Interviewer: The starting design is a 65-residue minibinder against Immunity protein 30 domain-containing protein.

Starting design: MTQEEQYQELVKGIKEAIKEKKEGKLNKEEAEKYIRRFAELADEIGLSVEQYRVVMALLNELRRV

Target: MSIEDQIATLKKMRFLDNEDYNIELIEDVLNEIAQNADNNSIIALCDIFHDDIDEPAIVGDLIETIFHIAERNGLEEGLYELTQAIAYMKPQAKNCLKRIFKSILNSEDLINPYISVLKKVVPSKKEEVMNILKEISIKQPVQYLDKINFIFKQIN

Modelled complex:
């Protein structure tokens, strides 16, 4: 089964009210993707996210899968593709998008690589990311404000 | 409680649930409810990527044992 077919299968099955829902199959497909996909698949994988996914384990597995692909296949390239994917996650996956950025913010080893990515994206994409980070810092300032201010200082 | 301490408590809780299921003290339906709650808690804590990797692997084990 091609990566494209696997992604189509996940999109079809991602909601709990789907008759063919099978969490073990979803996890098995994601694990196979994590082992076999390259960074070219990241945008399509990001398109699976949806805020109506009721099973939080699916969202967590998908986040981990995308970062695993990036780590195996070129971290900065993968983070660049993830940043480009933001356009395909609005408006239906806005909460999932914030969860992805919180994962980056909580990962000390990703901060400097992601700063490097933000210096390479076009200005409109950089501004888009800064707006998302600003929203996170407003809602959870004790946990994220200092980290986000550090990032803003490095890229402006 | 620090984010690292919250993460360690989460991992401990999942490992305890795995042990209970292996001992026959937790059935499939109960385990799925625990998995959902653990994954919700992971989201509330805000995990690093490496912490997600550990937690998701443990939840998959809990599902399948």
């Amino acid at each position: 089964m091609s990566i494209e077919d696997q992604i189509a299968t996940l999109k079809k099955m991602r909601f709990l009210d789907n008759e063919d829902y099978n969490i073990e199959l979803i996890e098995d497909v994601l694990n196979e993707i994590a082992q076999n996909a390259d960074n070219n698949s990241i945008i399509a994988l990001c398109d699976i996210f949806h805020d109506d996914i009721d099973e939080p384990a699916i969202v967590g597995d998908l986040i981990e899968t995308i970062f695993h692909i990036a780590e195996r296949n070129g971290l900065e390239e993968g983070l660049y593709e993830l940043t480009q994917a933001i356009a395909y996650m609005k408006p239906q996956a806005k909460n999932c998008l914030k969860r992805i950025f919180k994962s980056i913010l909580n990962s000390e080893d990703l901060i400097n690589p992601y700063i490097s990515v933000l210096k390479k994206v076009v200005p409109s994409k950089k501004e888009e990311v800064m707006n998302i980070l600003k929203e996170i810092s407003i809602k959870q300032p004790v946990q994220y404000l200092d980290k986000i201010n550090f990032i803003f200082k490095q890229i402006n | 409680m620090t984010q690292e301490e919250q993460y360690q408590e989460l991992v401990k809780g999942i490992k305890e649930a795995i042990k209970e299921k292996k001992e026959g003290k937790l059935n499939k339906e109960e385990a799925e409810k625990y998995i959902r709650r653990f994954a919700e808690l992971a989201d509330e804590i805000g995990l690093s990527v490496e912490q997600y990797r550990v937690v998701m692997a443990l939840l998959n084990e809990l599902r399948r044992v």

How does it sit?

Designer: Mainly through its second and third helices and the loop between them. On helix 2, Arg36 and Asp43 form salt bridges with target Glu55 and Arg99. The loop lies against target Asn106 and Ser107. Helix 3 rests Val49, Tyr52 and Met56 on the target's helices, while its arginines pair with acidic residues. These structures and every effect on binding described here come from computation, not experiment. Each variant is compared with the best design so far, the reference.

Interviewer: What does the binder edit Glu40Gln do?

Designer: Glu40, on helix 2, only grazes target Pro56. The calculation is indifferent to the edit, so the reference stays. Glutamine grazes the same proline, suggesting that the charge matters little here.

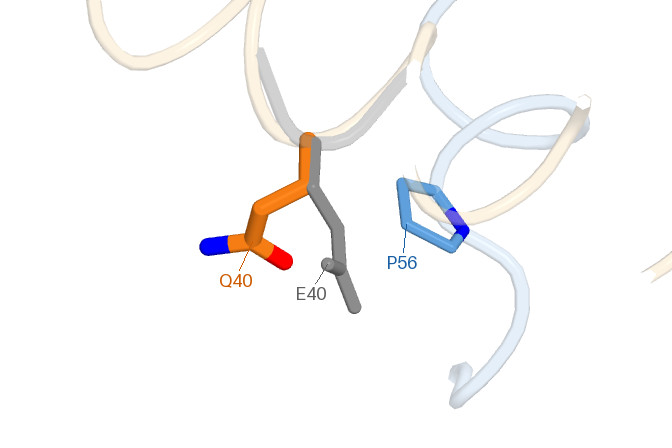
Binder edit Glu40Gln beside target Pro56, with the old side chain gray, the new one orange and the target blue. The close-ups each come from a single predicted structure, whose polar contacts are dashed; only those that persist from model to model count as bonds in the text.

Interviewer: And Arg53Leu, on helix 3?

Designer: Arg53 lies against target Glu64 and forms salt bridges with it and Glu71. The calculation disfavors this variant. Leucine still touches Glu64 but cannot pair with either carboxylate, so this acidic patch probably needs a positive partner.

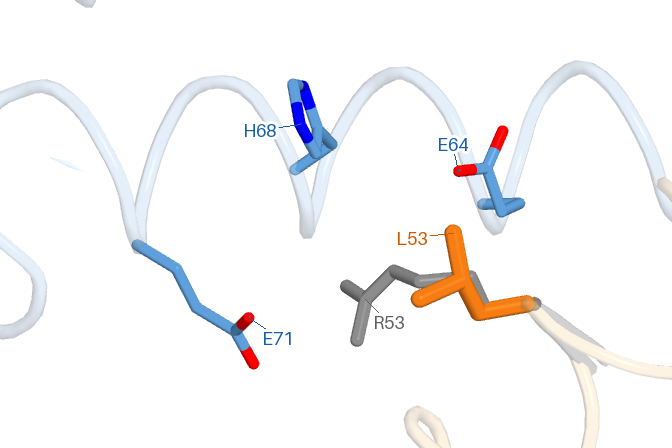
Arg53Leu with target Glu64, His68 and Glu71.

Interviewer: What about Leu47Asn, in the loop?

Designer: Leu47 only brushes target Lys102, Ser103 and Asn106. This edit is favored and gives the new reference. Asn47 makes a backbone hydrogen bond with target Ser103. Nearby, binder Tyr52 gains packing against target Ile63, while binder Val49 loses its packing against Ser103. The smaller, polar residue may let the loop settle differently.

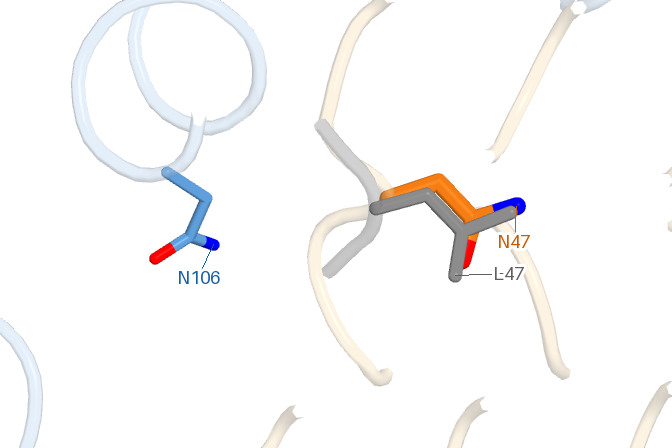
Leu47Asn beside target Asn106.

Interviewer: How does Gly46Leu fare next door?

Designer: Gly46 makes a backbone hydrogen bond with target Asn106. The calculation strongly disfavors leucine. The variant cannot be placed reliably on the target, so its contacts are unknown. Glycine allows backbone angles that other residues resist, and the loop may depend on that freedom.

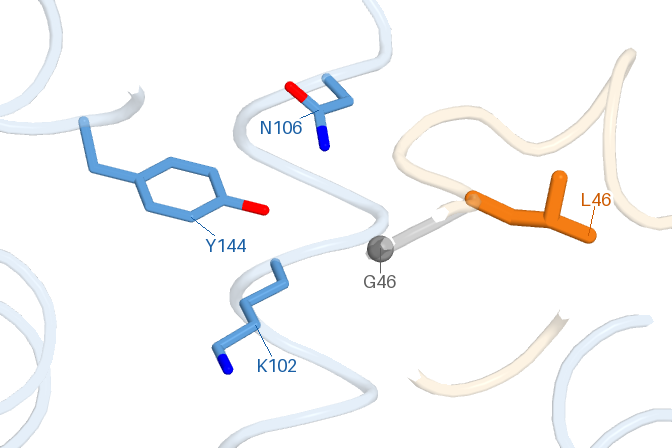
Gly46Leu laid onto the earlier design's pose, with target Lys102, Asn106 and Tyr144.

Interviewer: What happens with Asn60His?

Designer: Asn60, on helix 3, hardly reaches target Glu27. Histidine is favored by the calculation and carried forward. It lies against target Glu27 and Asp61 and hydrogen-bonds to Asp61. A larger side chain that can donate a hydrogen bond seems to span the gap to these acids.

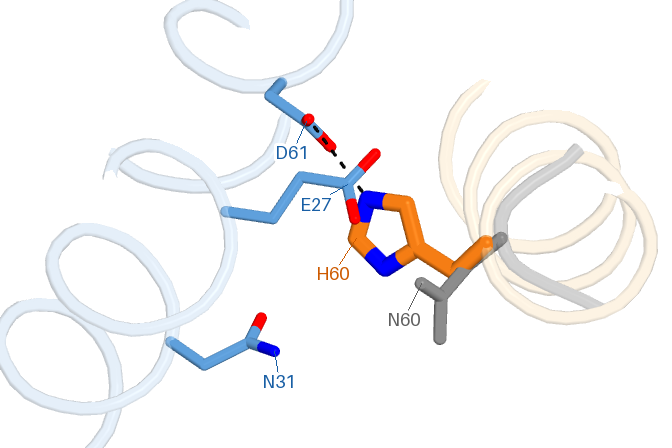
Asn60His with target Glu27, Asn31 and Asp61.

Interviewer: Back in the loop, what about Ser48Gly?

Designer: Ser48 nestles against target Asn106 and Ser107. The edit is disfavored. Glycine only skims those residues and target Ser103. Binder Ile45 and Tyr52 gain hydrogen bonds, but His60 loses its packing against target Asp61. Removing the side chain probably costs a close fit and loosens the loop.

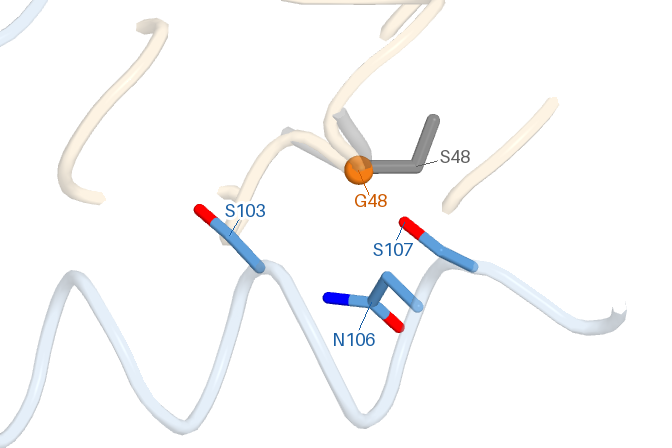
Ser48Gly with target Ser103, Asn106 and Ser107.

Interviewer: And Ser48His?

Designer: This replaces the same serine against target Asn106 and Ser107, and the calculation disfavors it heavily. Histidine touches Asn106 and hydrogen-bonds to its backbone, and binder Arg36 and Tyr52 gain polar contacts. However, binder Asn47 loses its bond to target Ser103, and Tyr52 comes away from target Ile63 and Glu64. The bulky ring may shift how the binder sits.

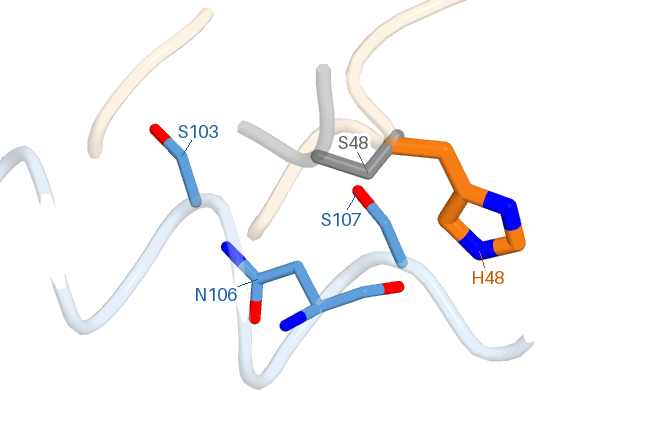
Ser48His with target Ser103, Asn106 and Ser107.

Interviewer: What does His60Gln do?

Designer: His60 touches target Glu27 and Asp61, hydrogen-bonding to the latter. The variant comes out about level, so histidine stays. Glutamine keeps the Glu27 contact and hydrogen-bonds to target Asn31 and Asp61. That suggests reach and hydrogen bonding matter more than the ring itself.

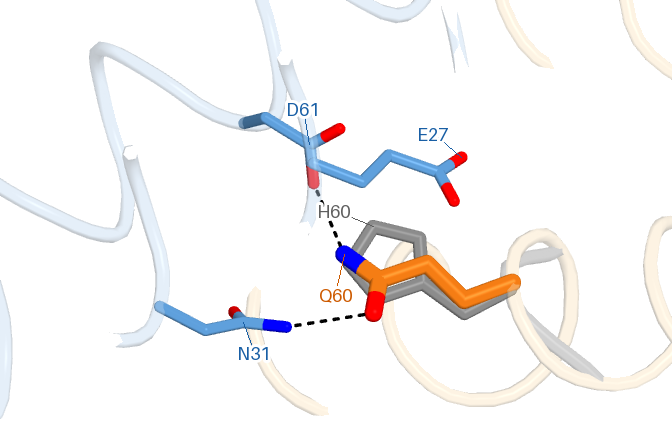
His60Gln with target Glu27, Asn31 and Asp61.

Interviewer: How about Asn47Glu?

Designer: Asn47 has its backbone hydrogen bond with target Ser103. Glutamate is disfavored by the calculation. The bond disappears, leaving only glancing contacts, and binder Tyr52 loses its packing against target Ile63 and Glu64. A longer, charged side chain may unsettle the loop and the adjoining helix.

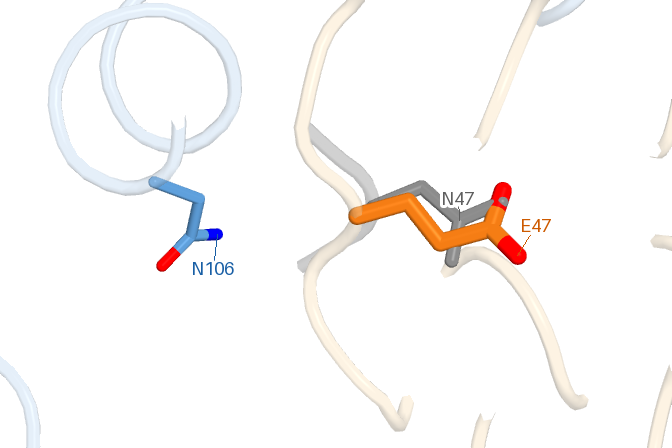
Asn47Glu beside target Asn106.

Interviewer: On helix 2, what comes of Asp43Leu?

Designer: In the reference, Asp43 rests against target Arg99, without the salt bridge it had at the start. The calculation favors leucine, and this variant becomes the reference. Leu43 packs against target Pro56, Val59 and Arg99, with a backbone hydrogen bond to Arg99. Proline, valine and the arginine's carbon chain offer a nonpolar surface, which likely suits leucine despite the nearby charge.

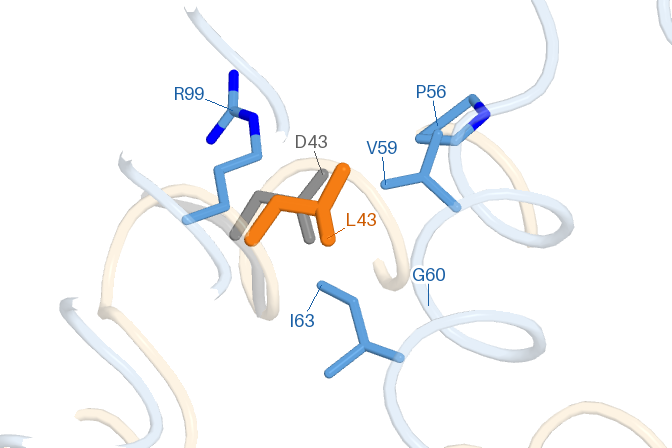
Asp43Leu with target Pro56, Val59, Gly60, Ile63 and Arg99.

Interviewer: What if Asn47Leu now restores the original loop residue?

Designer: Asn47 still has its backbone bond with target Ser103. The calculation shows no clear preference, and asparagine stays. Leucine gives up that bond, while binder Tyr52 gains packing against target Ser103 and binder Arg53 against target Glu64, which may compensate. Asparagine's earlier advantage apparently depends on the rest of the design, which now includes His60 and Leu43.

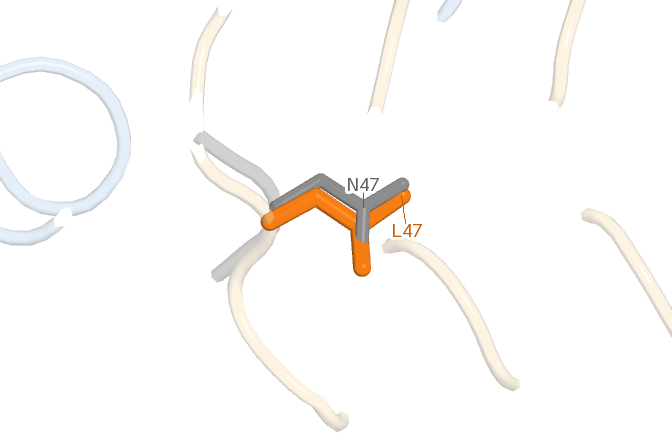
Asn47Leu, with no target residue close enough to be drawn.

Interviewer: How does Glu40Gln behave in this reference?

Designer: Glu40 now sits snugly against target Pro56. Again the edit is neither favored nor disfavored, and it is not kept. Glutamine packs there too, so the contact probably relies on the shape they share.

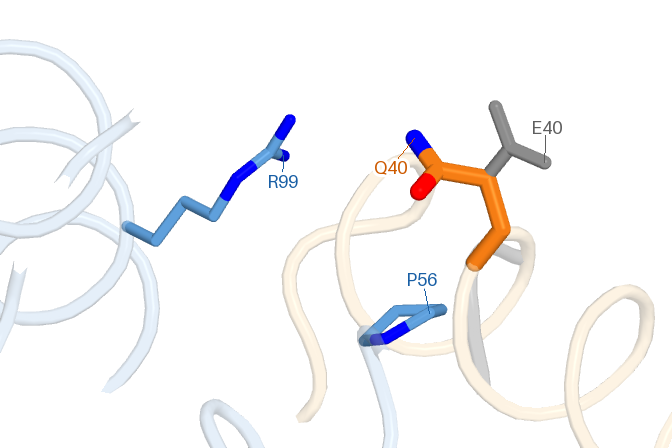
Glu40Gln with target Pro56 and Arg99.

Interviewer: And the charge reversal Lys33Glu?

Designer: Lys33, on helix 2, has no lasting contact with the target. The result is essentially unchanged, and lysine remains. Glutamate finds no steady partner either, so the position is probably too remote for its charge to count.

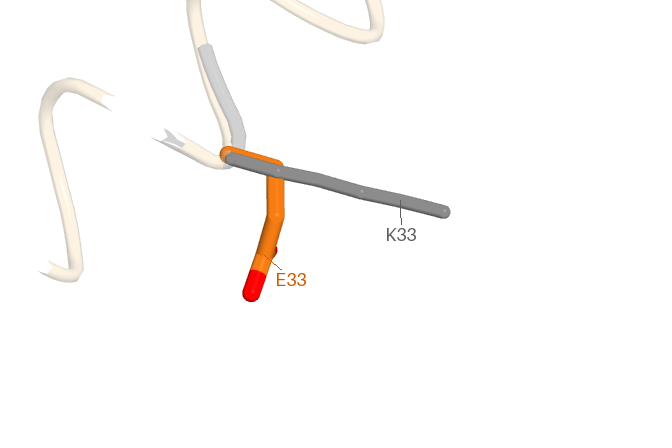
Lys33Glu, with no target residue near enough to show.

Interviewer: What about Asn47Arg?

Designer: It replaces the asparagine whose backbone bond reaches target Ser103, and the calculation disfavors it. Arginine barely meets the target. That bond is lost, as is the one between binder Gly46 and target Asn106, although binder Lys28 gains a salt bridge with target Glu24. Taken with glutamate, this suggests that long, charged side chains of either sign fit the loop poorly.

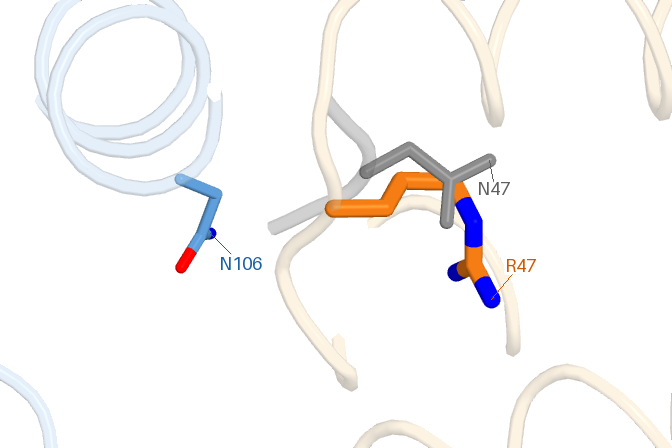
Asn47Arg beside target Asn106.

Interviewer: How does Ile35Trp turn out?

Designer: Ile35, on helix 2, lightly touches target Ala57. Tryptophan is disfavored. It does pack against target Ile23, Glu55 and Ala57, but binder Arg63 trades its packing against target Glu27 for a salt bridge with Glu24. Accommodating the large ring may disturb its neighbors, though the contacts do not clearly explain the result.

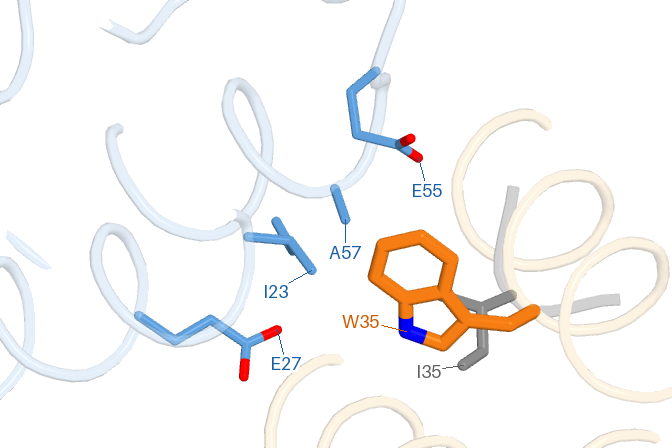
Ile35Trp with target Ile23, Glu27, Glu55 and Ala57.

Interviewer: And Glu50Ser?

Designer: Glu50, early in helix 3, makes no consistent target contact. The calculation rates the variant about even, so the reference stands. Serine does not engage the target either, and the position presumably faces solvent.

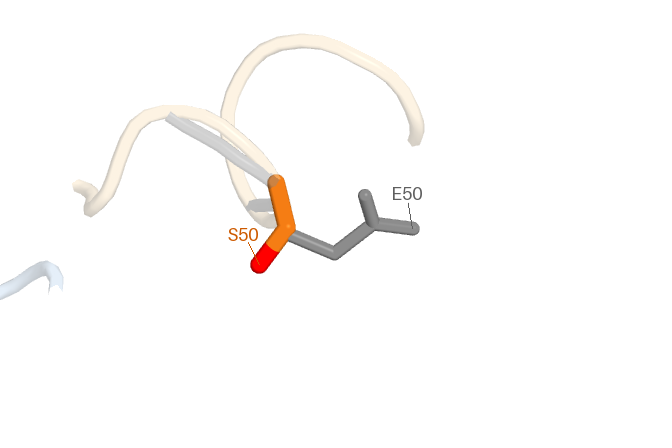
Glu50Ser, with no target residue within drawing range.

Interviewer: What does Leu43Arg do?

Designer: Leu43 lies against target Pro56, Val59 and Arg99, with a backbone bond to Arg99. Arginine is strongly disfavored by the calculation. It still touches Arg99 but loses the other packing and the bond, and it brings like charges together. Repulsion and lost nonpolar contact probably both contribute.

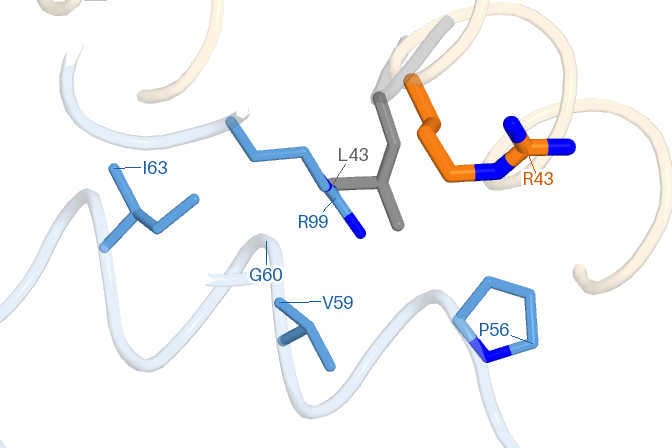
Leu43Arg with target Pro56, Val59, Gly60, Ile63 and Arg99.

Interviewer: Which design is best overall?

Designer: The one carrying Asp43Leu + Leu47Asn + Asn60His. The calculation favors it over the start by a wide margin, and its interface is predicted with confidence.

Final design: MTQEEQYQELVKGIKEAIKEKKEGKLNKEEAEKYIRRFAELALEIGNSVEQYRVVMALLHELRRV

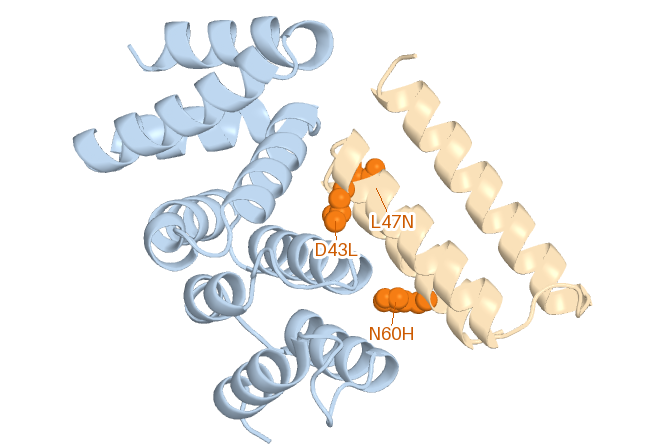
The whole final complex, with the target pale blue, the binder pale orange and side chains that differ from the start as orange spheres.

Interviewer: So what does this target want from a binder?

Designer: The predictions favor a nonpolar side chain at binder position 43, against target Pro56, Val59 and Arg99. At 60 they favor a hydrogen-bond donor long enough to reach target Asp61, with histidine and glutamine about equal. At 53 they prefer a positive charge facing target Glu64 and Glu71. In the loop, they favor glycine at 46 and a small serine at 48, while asparagine at 47 beats or matches leucine depending on context.

Binder Arg36, Arg63 and Arg64 supply further modelled salt bridges, and Ala39, Val49, Tyr52 and Met56 supply packing, though no variant tests them. The edits at 33, 40 and 50 make little predicted difference.

The predictions argue against a positive charge at 43, losing the charge at 53, long charged residues at 47, removing the side chain at 48, and added bulk at 35, 46 or 48. A larger side chain can gain contacts of its own and still weaken predicted binding, so judge each edit by what happens across the whole interface.